# Remodelling a minibinder against an SRPBCC family protein

The binder covered a largely hydrophobic surface of an SRPBCC family protein from an Acidobacteriota bacterium. A helical stretch rich in leucine and isoleucine formed its middle, with tryptophans, prolines and arginines along the edges.

Target sequence, possibly one domain of the protein: MNDDLVIRRSRTIAAPVAEVWALMAAPANLERAHPFCRRNVVQVWPGAEARDSIEYYNGLVLNRRFRSWLDGVGYDLEIGRGSGKDAEVRWRVEPAATGALLAIEIRPDLARIRPRWPAWLRRLVLRRIIASQLGKYLDAVLQGFDHCITTGQPVRRNQFGPHPLFSPA

Starting minibinder, 84 residues in three helices: RREDRSREERYEEAMRRFEEFLERASERMERVLRRRDEDDDDDVDDEIDAIYNMVDDYLDELTEEFKEDGDELYAEFLFFLLFD

The predicted pose of the binder on its target:
Amino acid sequence: MNDDLVIRRSRTIAAPVAEVWALMAAPANLERAHPFCRRNVVQVWPGAEARDSIEYYNGLVLNRRFRSWLDGVGYDLEIGRGSGKDAEVRWRVEPAATGALLAIEIRPDLARIRPRWPAWLRRLVLRRIIASQLGKYLDAVLQGFDHCITTGQPVRRNQFGPHPLFSPA
Amino acid sequence: RREDRSREERYEEAMRRFEEFLERASERMERVLRRRDEDDDDDVDDEIDAIYNMVDDYLDELTEEFKEDGDELYAEFLFFLLFD
């Protein structure tokens, strides 16, 4: 069994679950709500067989392949370059006292990353650096969804700060 | 002479130093772990912790070095870690 690195962030949004879900379920929603997304191209949508791609402002393209779709609740997907899998991602929305809690979880495929490094080193270096960078990424994405939902305005490039891996300044 | 190197040449040199450092740290860890298998583990845990701290400190210094001129080298390092 490979021990996982799991990066999880959440944000309470002052809107009903149904409004958060409506954005999550809209095709090409990353173009409206994701601060690092230049283009969000849909191949198949919606549902458990959905597929789309995200092109970041630095030119990186990742493909998303959905594996579960729970109307009003969330979805699970794999994301990676080309046909590969670089991570698993889970989105969930649930009621909160003051609106809705939106949570995003990323599980990078650590066994594929730096396979020639000894396991202790891979865990130390990748947990230290990758967890921090993916945490910052998720916080910005959650802020983008919050902004888009609560104001009705699309998110601009790097609205919540740049990201060195996806959308530098 | 320090300004006649490109940013990419500086990255490549820093990565060579990093790889040499990782090789030395790995060799040290192997020796410590062999000792743990042969002896009691009184000082071995402290040595393992010291190696972890040494790698952490190196990563901090390397990150600062890659960020001296903005984020371009740090972005290249992150791509190396995640996608290469």

Binder helices 1 and 2 gathered around the target's W117, W120, L121 and L124, and helix 2 also formed salt bridges with target R128. Helix 3 ran past the target's I129, I130, P164 and L165, ending near its R81 and R114.

All structures here were computed, and every outcome rests on those predictions rather than on measurement. Each variant was made from the best design so far, the incumbent, and compared with it. Changes always refer to binder residues.

## 1. A75W + F80E

This variant was far less likely to bind, by the model. In helix 3, A75 had rested against target P164, while F80 lay along target R114 and shared a backbone hydrogen bond with it. The variant could not be placed reliably, so crowding by tryptophan and loss of the aromatic ring were both only possible causes.

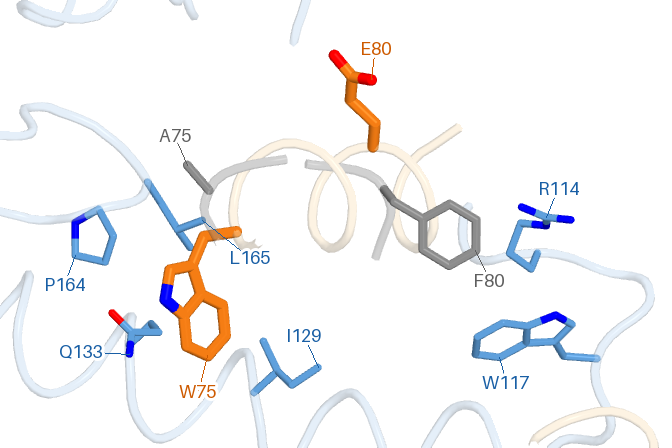
A75W + F80E near target R114 and P164, with old side chains gray, new ones orange and target residues blue. The close-ups each come from a single predicted structure, whose polar contacts are dashed; a bond that most other predictions lack is treated as absent in the text.

## 2. I51M + Y52F

The predicted effect was strongly negative. Both helix 2 residues had leaned on target W120, and no dependable pose emerged once they were replaced. Removing a branch and a hydroxyl looked conservative, and the old contacts did not explain so large a loss.

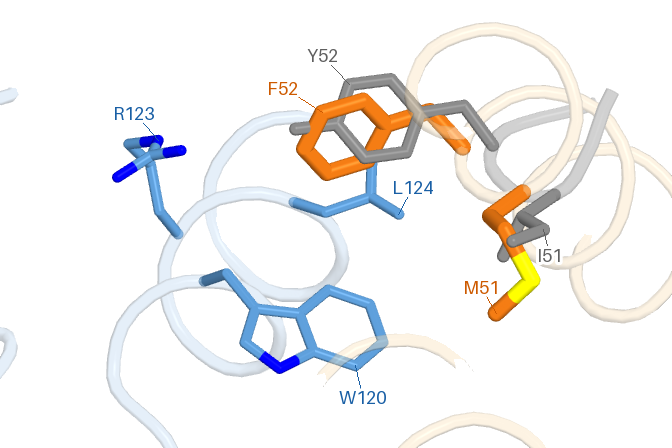
I51M + Y52F with target W120, R123 and L124.

## 3. F83L + D84P

Together, these C-terminal changes were predicted to destabilize the complex. F83 had reached the target's L60, R81 and D86, whereas leucine met only R81 and lacked the backbone hydrogen bond to it. P84 skimmed the surface without D84's backbone hydrogen bond to target R114. A smaller side chain followed by rigid proline may have loosened this end.

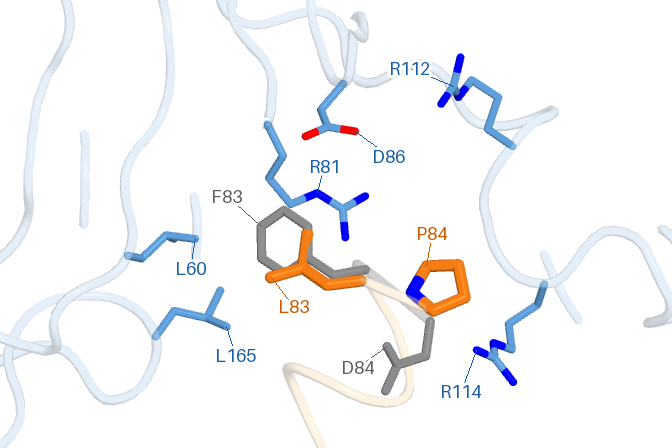
F83L + D84P with target L60, R81, D86 and R114.

## 4. Y74Q + D84E

The model rated binding much less likely. Y74 in helix 3 had covered target P164, but glutamine found no lasting partner. E84 kept the backbone hydrogen bond to target R114, while binder residues 77, 81 and 83 lost hydrophobic contacts. Aromatic rings stack well on proline, so losing the tyrosine may have unsettled the helix.

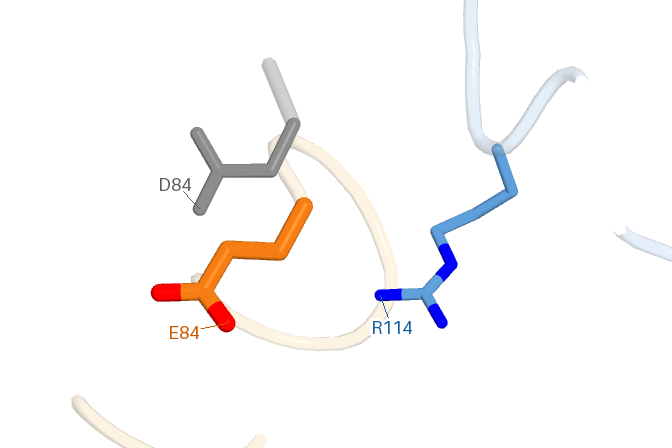
D84E beside target R114.

## 5. L59M + Y74I

A large destabilization of the complex was predicted. L59 in helix 2 had touched target V125, and Y74 had touched target P164. Both replacements were hydrophobic, hinting that shape mattered too, but without a trustworthy pose neither could be blamed.

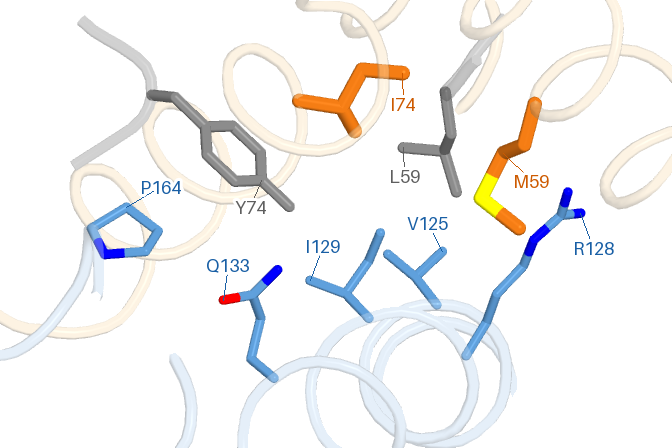
L59M + Y74I with target V125, R128 and P164.

## 6. A75W + L78W

The predicted effect was again heavily negative. A75 and L78, a helical turn apart, had shared target P164, with L78 also reaching the target's Q133 and L165. Two tryptophans may have been too bulky for this close approach, although the pose was too uncertain to show it.

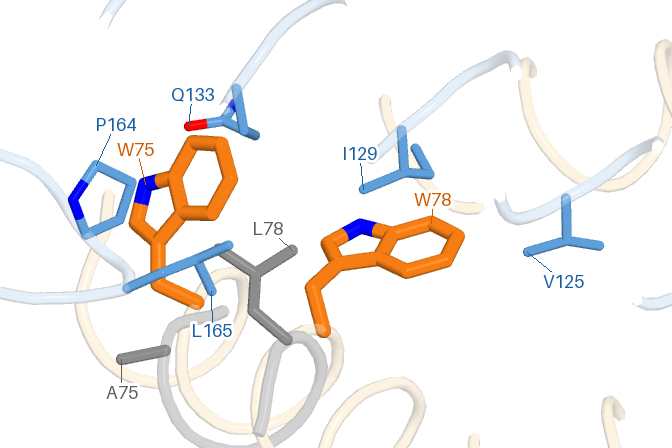
A75W + L78W with target Q133, P164 and L165.

## 7. Y74W + L78M

This pair was less likely to bind, by the model. Both new side chains reached target I129, and M78 retained the target's Q133 and L165, but neither kept the contact with target P164. Extra packing on the target helix apparently did not make up for leaving the proline.

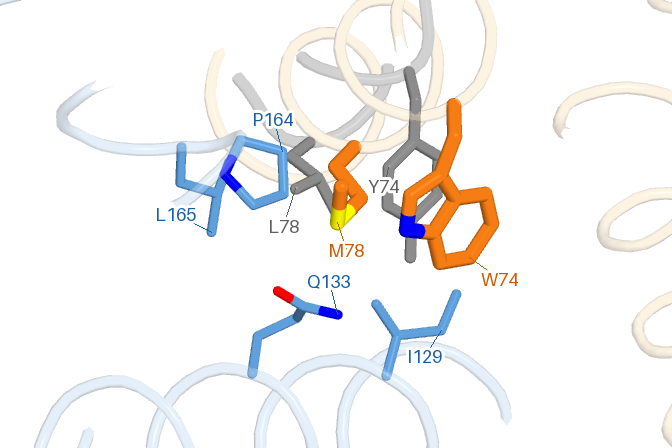
Y74W + L78M with target I129, Q133, P164 and L165.

## 8. S26I + D56P

These changes were predicted to stabilize the complex, and the variant became the incumbent. S26 in helix 1 had only grazed the target, whereas isoleucine settled against its P118 and L121. In helix 2, P56 still touched target R128 but gave up aspartate's salt bridge and backbone hydrogen bond.

Elsewhere, binder L59 gained target I129, while binder V55 left target W120 and D84 lost its bond to target R114. Filling a hydrophobic gap at position 26 was a plausible source of the gain, though neither change was tested alone.

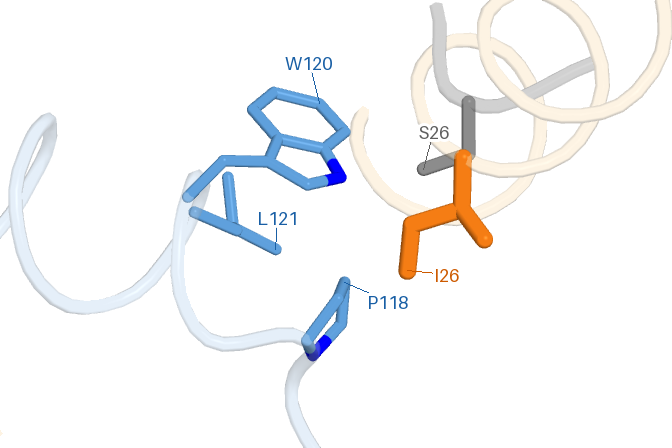
S26I with target P118, W120 and L121.

## 9. L22A + L81I

Binding became far less likely, by the model. Shortening L22 in helix 1 preserved contact with target W117 but lost target L121. I81 still met target I129, yet nearby binder F83 lost the target's L60 and L165 and its backbone bond to target R81. New contacts from binder F18 and V55 evidently did not compensate.

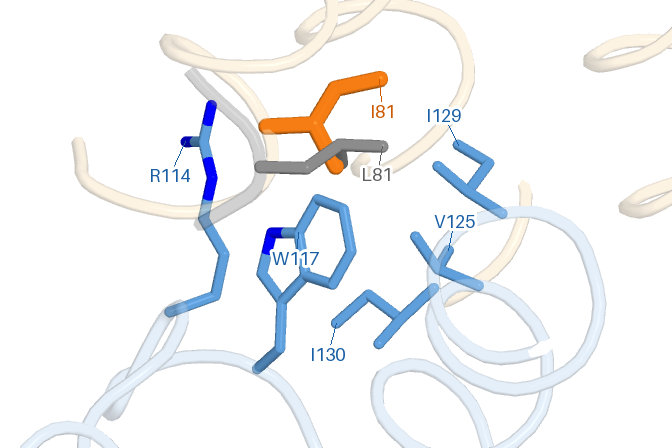
L81I with target W117, V125, I129 and I130.

## 10. M29I + V55I

The pair was predicted to destabilize the complex severely. M29 in helix 1 had lain against target W120, and V55 in helix 2 against target L124. No credible binding pose was found. Branching at 29 or added bulk at 55 might have disturbed a snug fit.

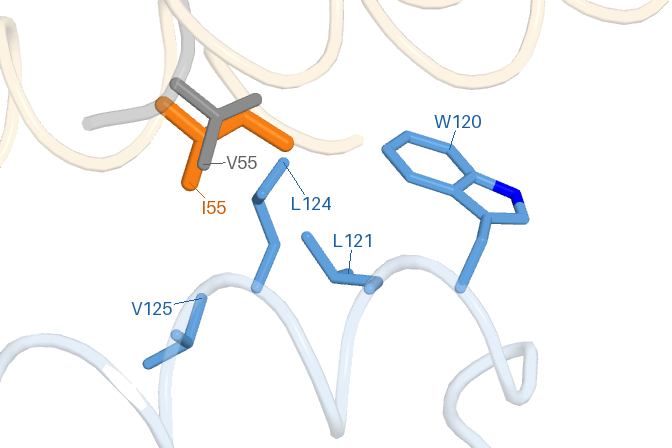
V55I, with the variant laid onto the earlier design's pose, near target W120, L121 and L124.

## 11. A25V + I26W

Enlarging these helix 1 neighbours had a negative predicted effect. V25 made firmer contact with target W120, and W26 added the target's W117 and W120 to isoleucine's partners. However, binder I51 and Y52 lost W120, and binder L22 lost target L121. The larger residues seemed to displace existing packing, a reminder to look beyond the changed site.

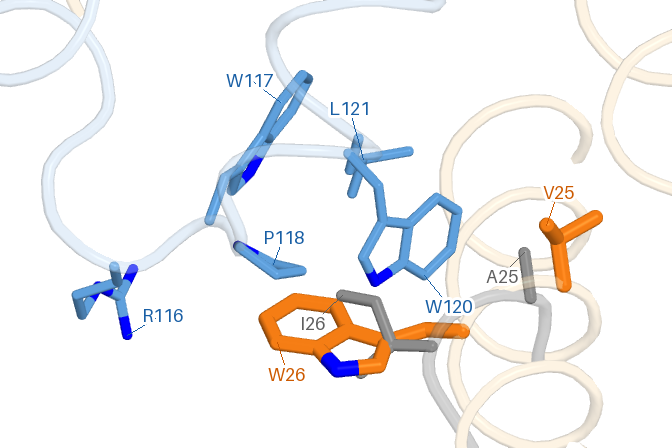
A25V + I26W with target W117, P118, W120 and L121.

## 12. Y74E + F83Y

The predicted effect was sharply negative. E74 only brushed target P164, which tyrosine had covered. Y83 hovered near the target's R81 and R114, without phenylalanine's backbone bond to R81 or its contacts with target L60 and L165. Helix 3 thus lost packing at two separate sites, and either could have mattered.

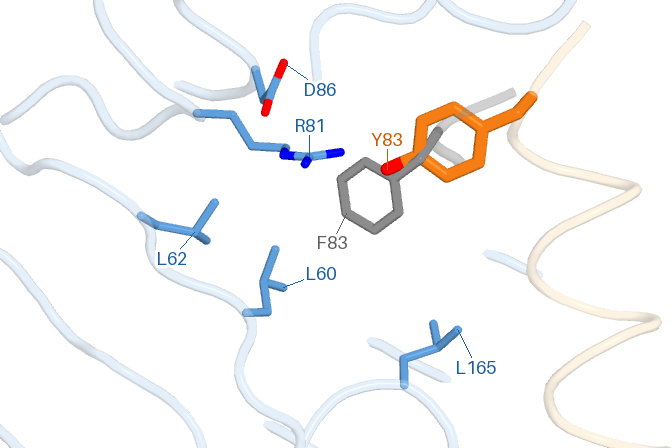
F83Y with target L60, R81 and L165.

## 13. F18V + F83L

This variant was much less likely to bind, by the model. F18 in helix 1 had lightly touched target W117, and valine made no consistent contact. L83 exchanged phenylalanine's partners for a backbone hydrogen bond to target R114, while binder Y52 lost target L124. As in variant 3, leucine seemed a poor substitute for the ring, though it never came alone.

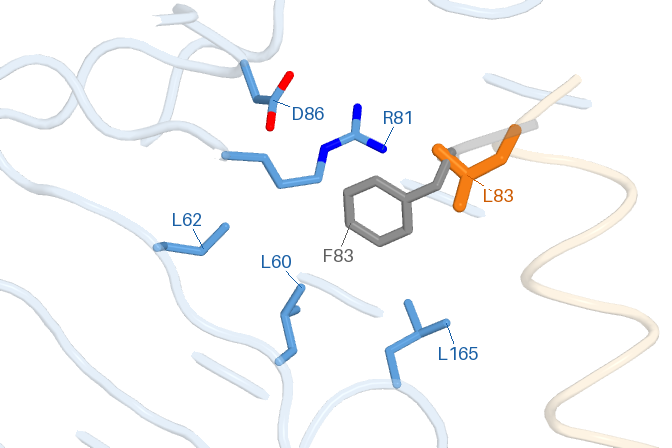
F83L with target L60, R81 and L165.

## 14. P56L + L82M

The predicted effect was positive, and this variant took over as incumbent, retaining I26. L56 kept contact with target R128 and added target L124. M82 in helix 3 held target I130 and traded target L165 for P108. Binder V55 regained target W120, and D84 regained its backbone bond to target R114.

Leucine suits a helix better than proline and offers more hydrophobic surface, while flexible methionine can reach further than leucine. Either change, or both, may have helped.

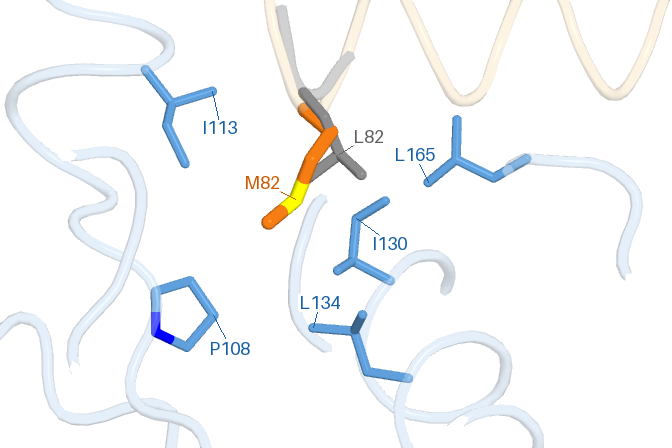
L82M with target P108, I130 and L165.

## 15. Y52E + F83Y

The changes were predicted to destabilize the complex. E52 still touched the target's W120 and L124, but brought a charge to that hydrophobic patch, and binder I51 lost W120. Of phenylalanine's partners, Y83 retained only target R81, without the backbone bond. A new contact between binder F80 and target W117 apparently fell short of repairing these losses.

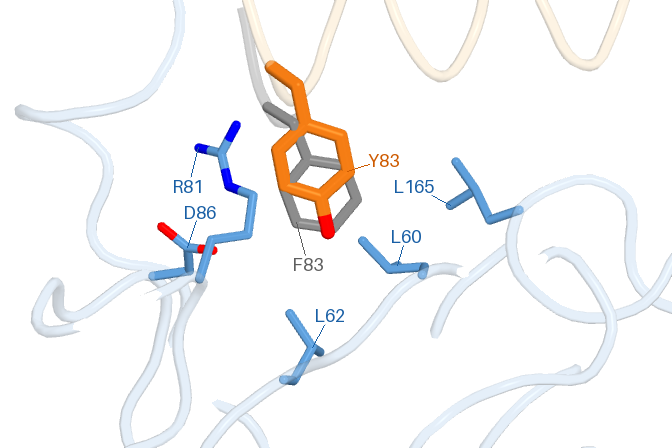
F83Y with target L60, R81, D86 and L165.

## 16. M29N + D60L

By the model, this pair was far less likely to bind. N29 stayed against target W120 and even hydrogen-bonded to it. In helix 2, however, replacing D60 removed the remaining salt bridge to target R128, and the leucine scarcely reached target I129. Binder residues 51, 52 and 59 also lost contacts. The new hydrogen bond seemed poor compensation for a charge pair and its surrounding packing.

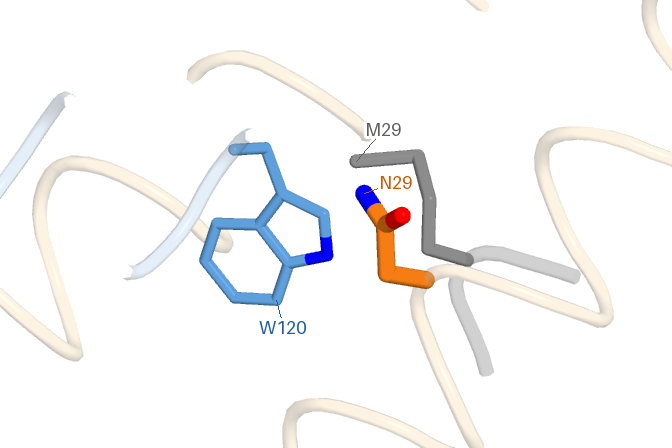
M29N beside target W120.

## 17. F80Y + F83Y

The predicted effect was about neutral, and the incumbent stayed. Y80 preserved phenylalanine's interactions with target R114 and added a hydrogen bond to it. Y83 again retained only its packing against target R81. A gain at 80 may have offset a loss at 83, or F83Y may have cost little, with its partners causing the declines in variants 12 and 15.

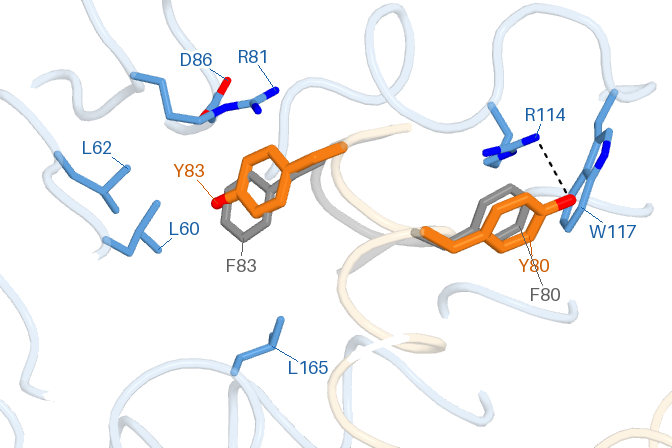
F80Y + F83Y with target L60, R81 and R114.

## 18. A25L + L81E

The variant was predicted to destabilize the complex greatly. L25, like alanine, hardly reached target W120. Binder L81 had nestled among the target's W117, V125, L126, I129 and I130, but glutamate abandoned them all. The pose shifted, and binder F80 lost its hold on target R114. The cost of burying a charge in that hydrophobic pocket was the likeliest explanation.

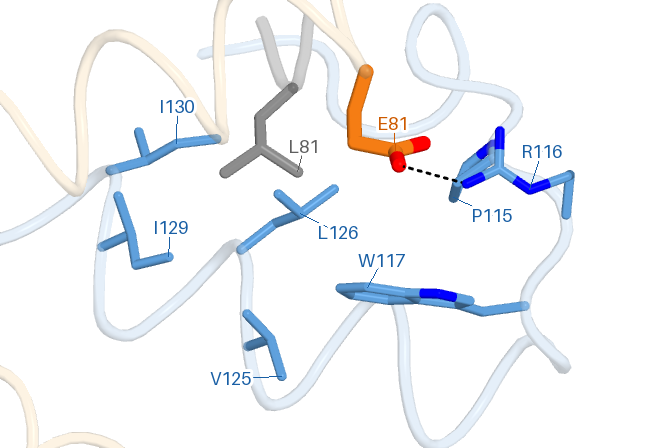
L81E with target W117, V125, L126, I129 and I130.

## The final design and what the target favors

Variant 14 was the best overall, carrying S26I + D56L + L82M relative to the start. It was more likely to bind than the starting design, by the model, and its interface was predicted with confidence.

Final sequence: RREDRSREERYEEAMRRFEEFLERAIERMERVLRRRDEDDDDDVDDEIDAIYNMVLDYLDELTEEFKEDGDELYAEFLFFLMFD

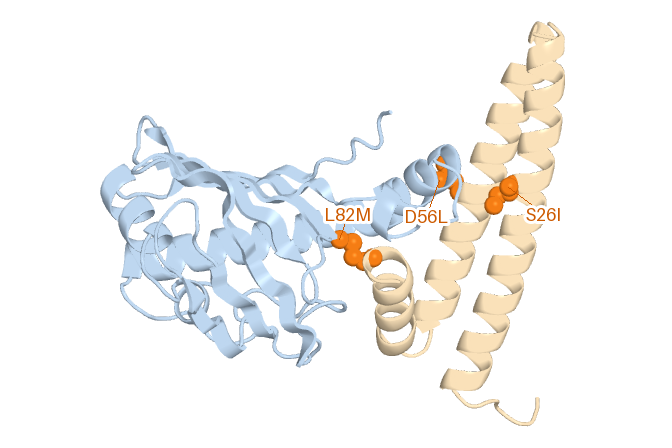
The whole final complex, with the target pale blue, the binder pale orange and side chains that differ from the start as orange spheres.

Because changes came in pairs, preferences at single positions remain inferences. Around the target's W117, P118, W120, L121 and L124, the predictions favor closely fitted hydrophobic groups: binder L22, I26, M29, I51, Y52 and V55. Beside target R128, they favor leucine at binder position 56, with D60 supplying the salt bridge.

In binder helix 3, they favor Y74, a small A75 and L78 around target P164, L81 in the hydrophobic pocket, and M82 reaching the target's P108 and I130. Aromatic rings suit binder positions 80 and 83, beside target R114 and R81 respectively. Phenylalanine made the broadest contacts at 83, although tyrosines at both positions together were tolerated.

The predictions argue against charges on hydrophobic patches, tryptophans added at already occupied sites, and shorter side chains at established contacts. They favor filling gaps while leaving the neighbouring packing largely intact.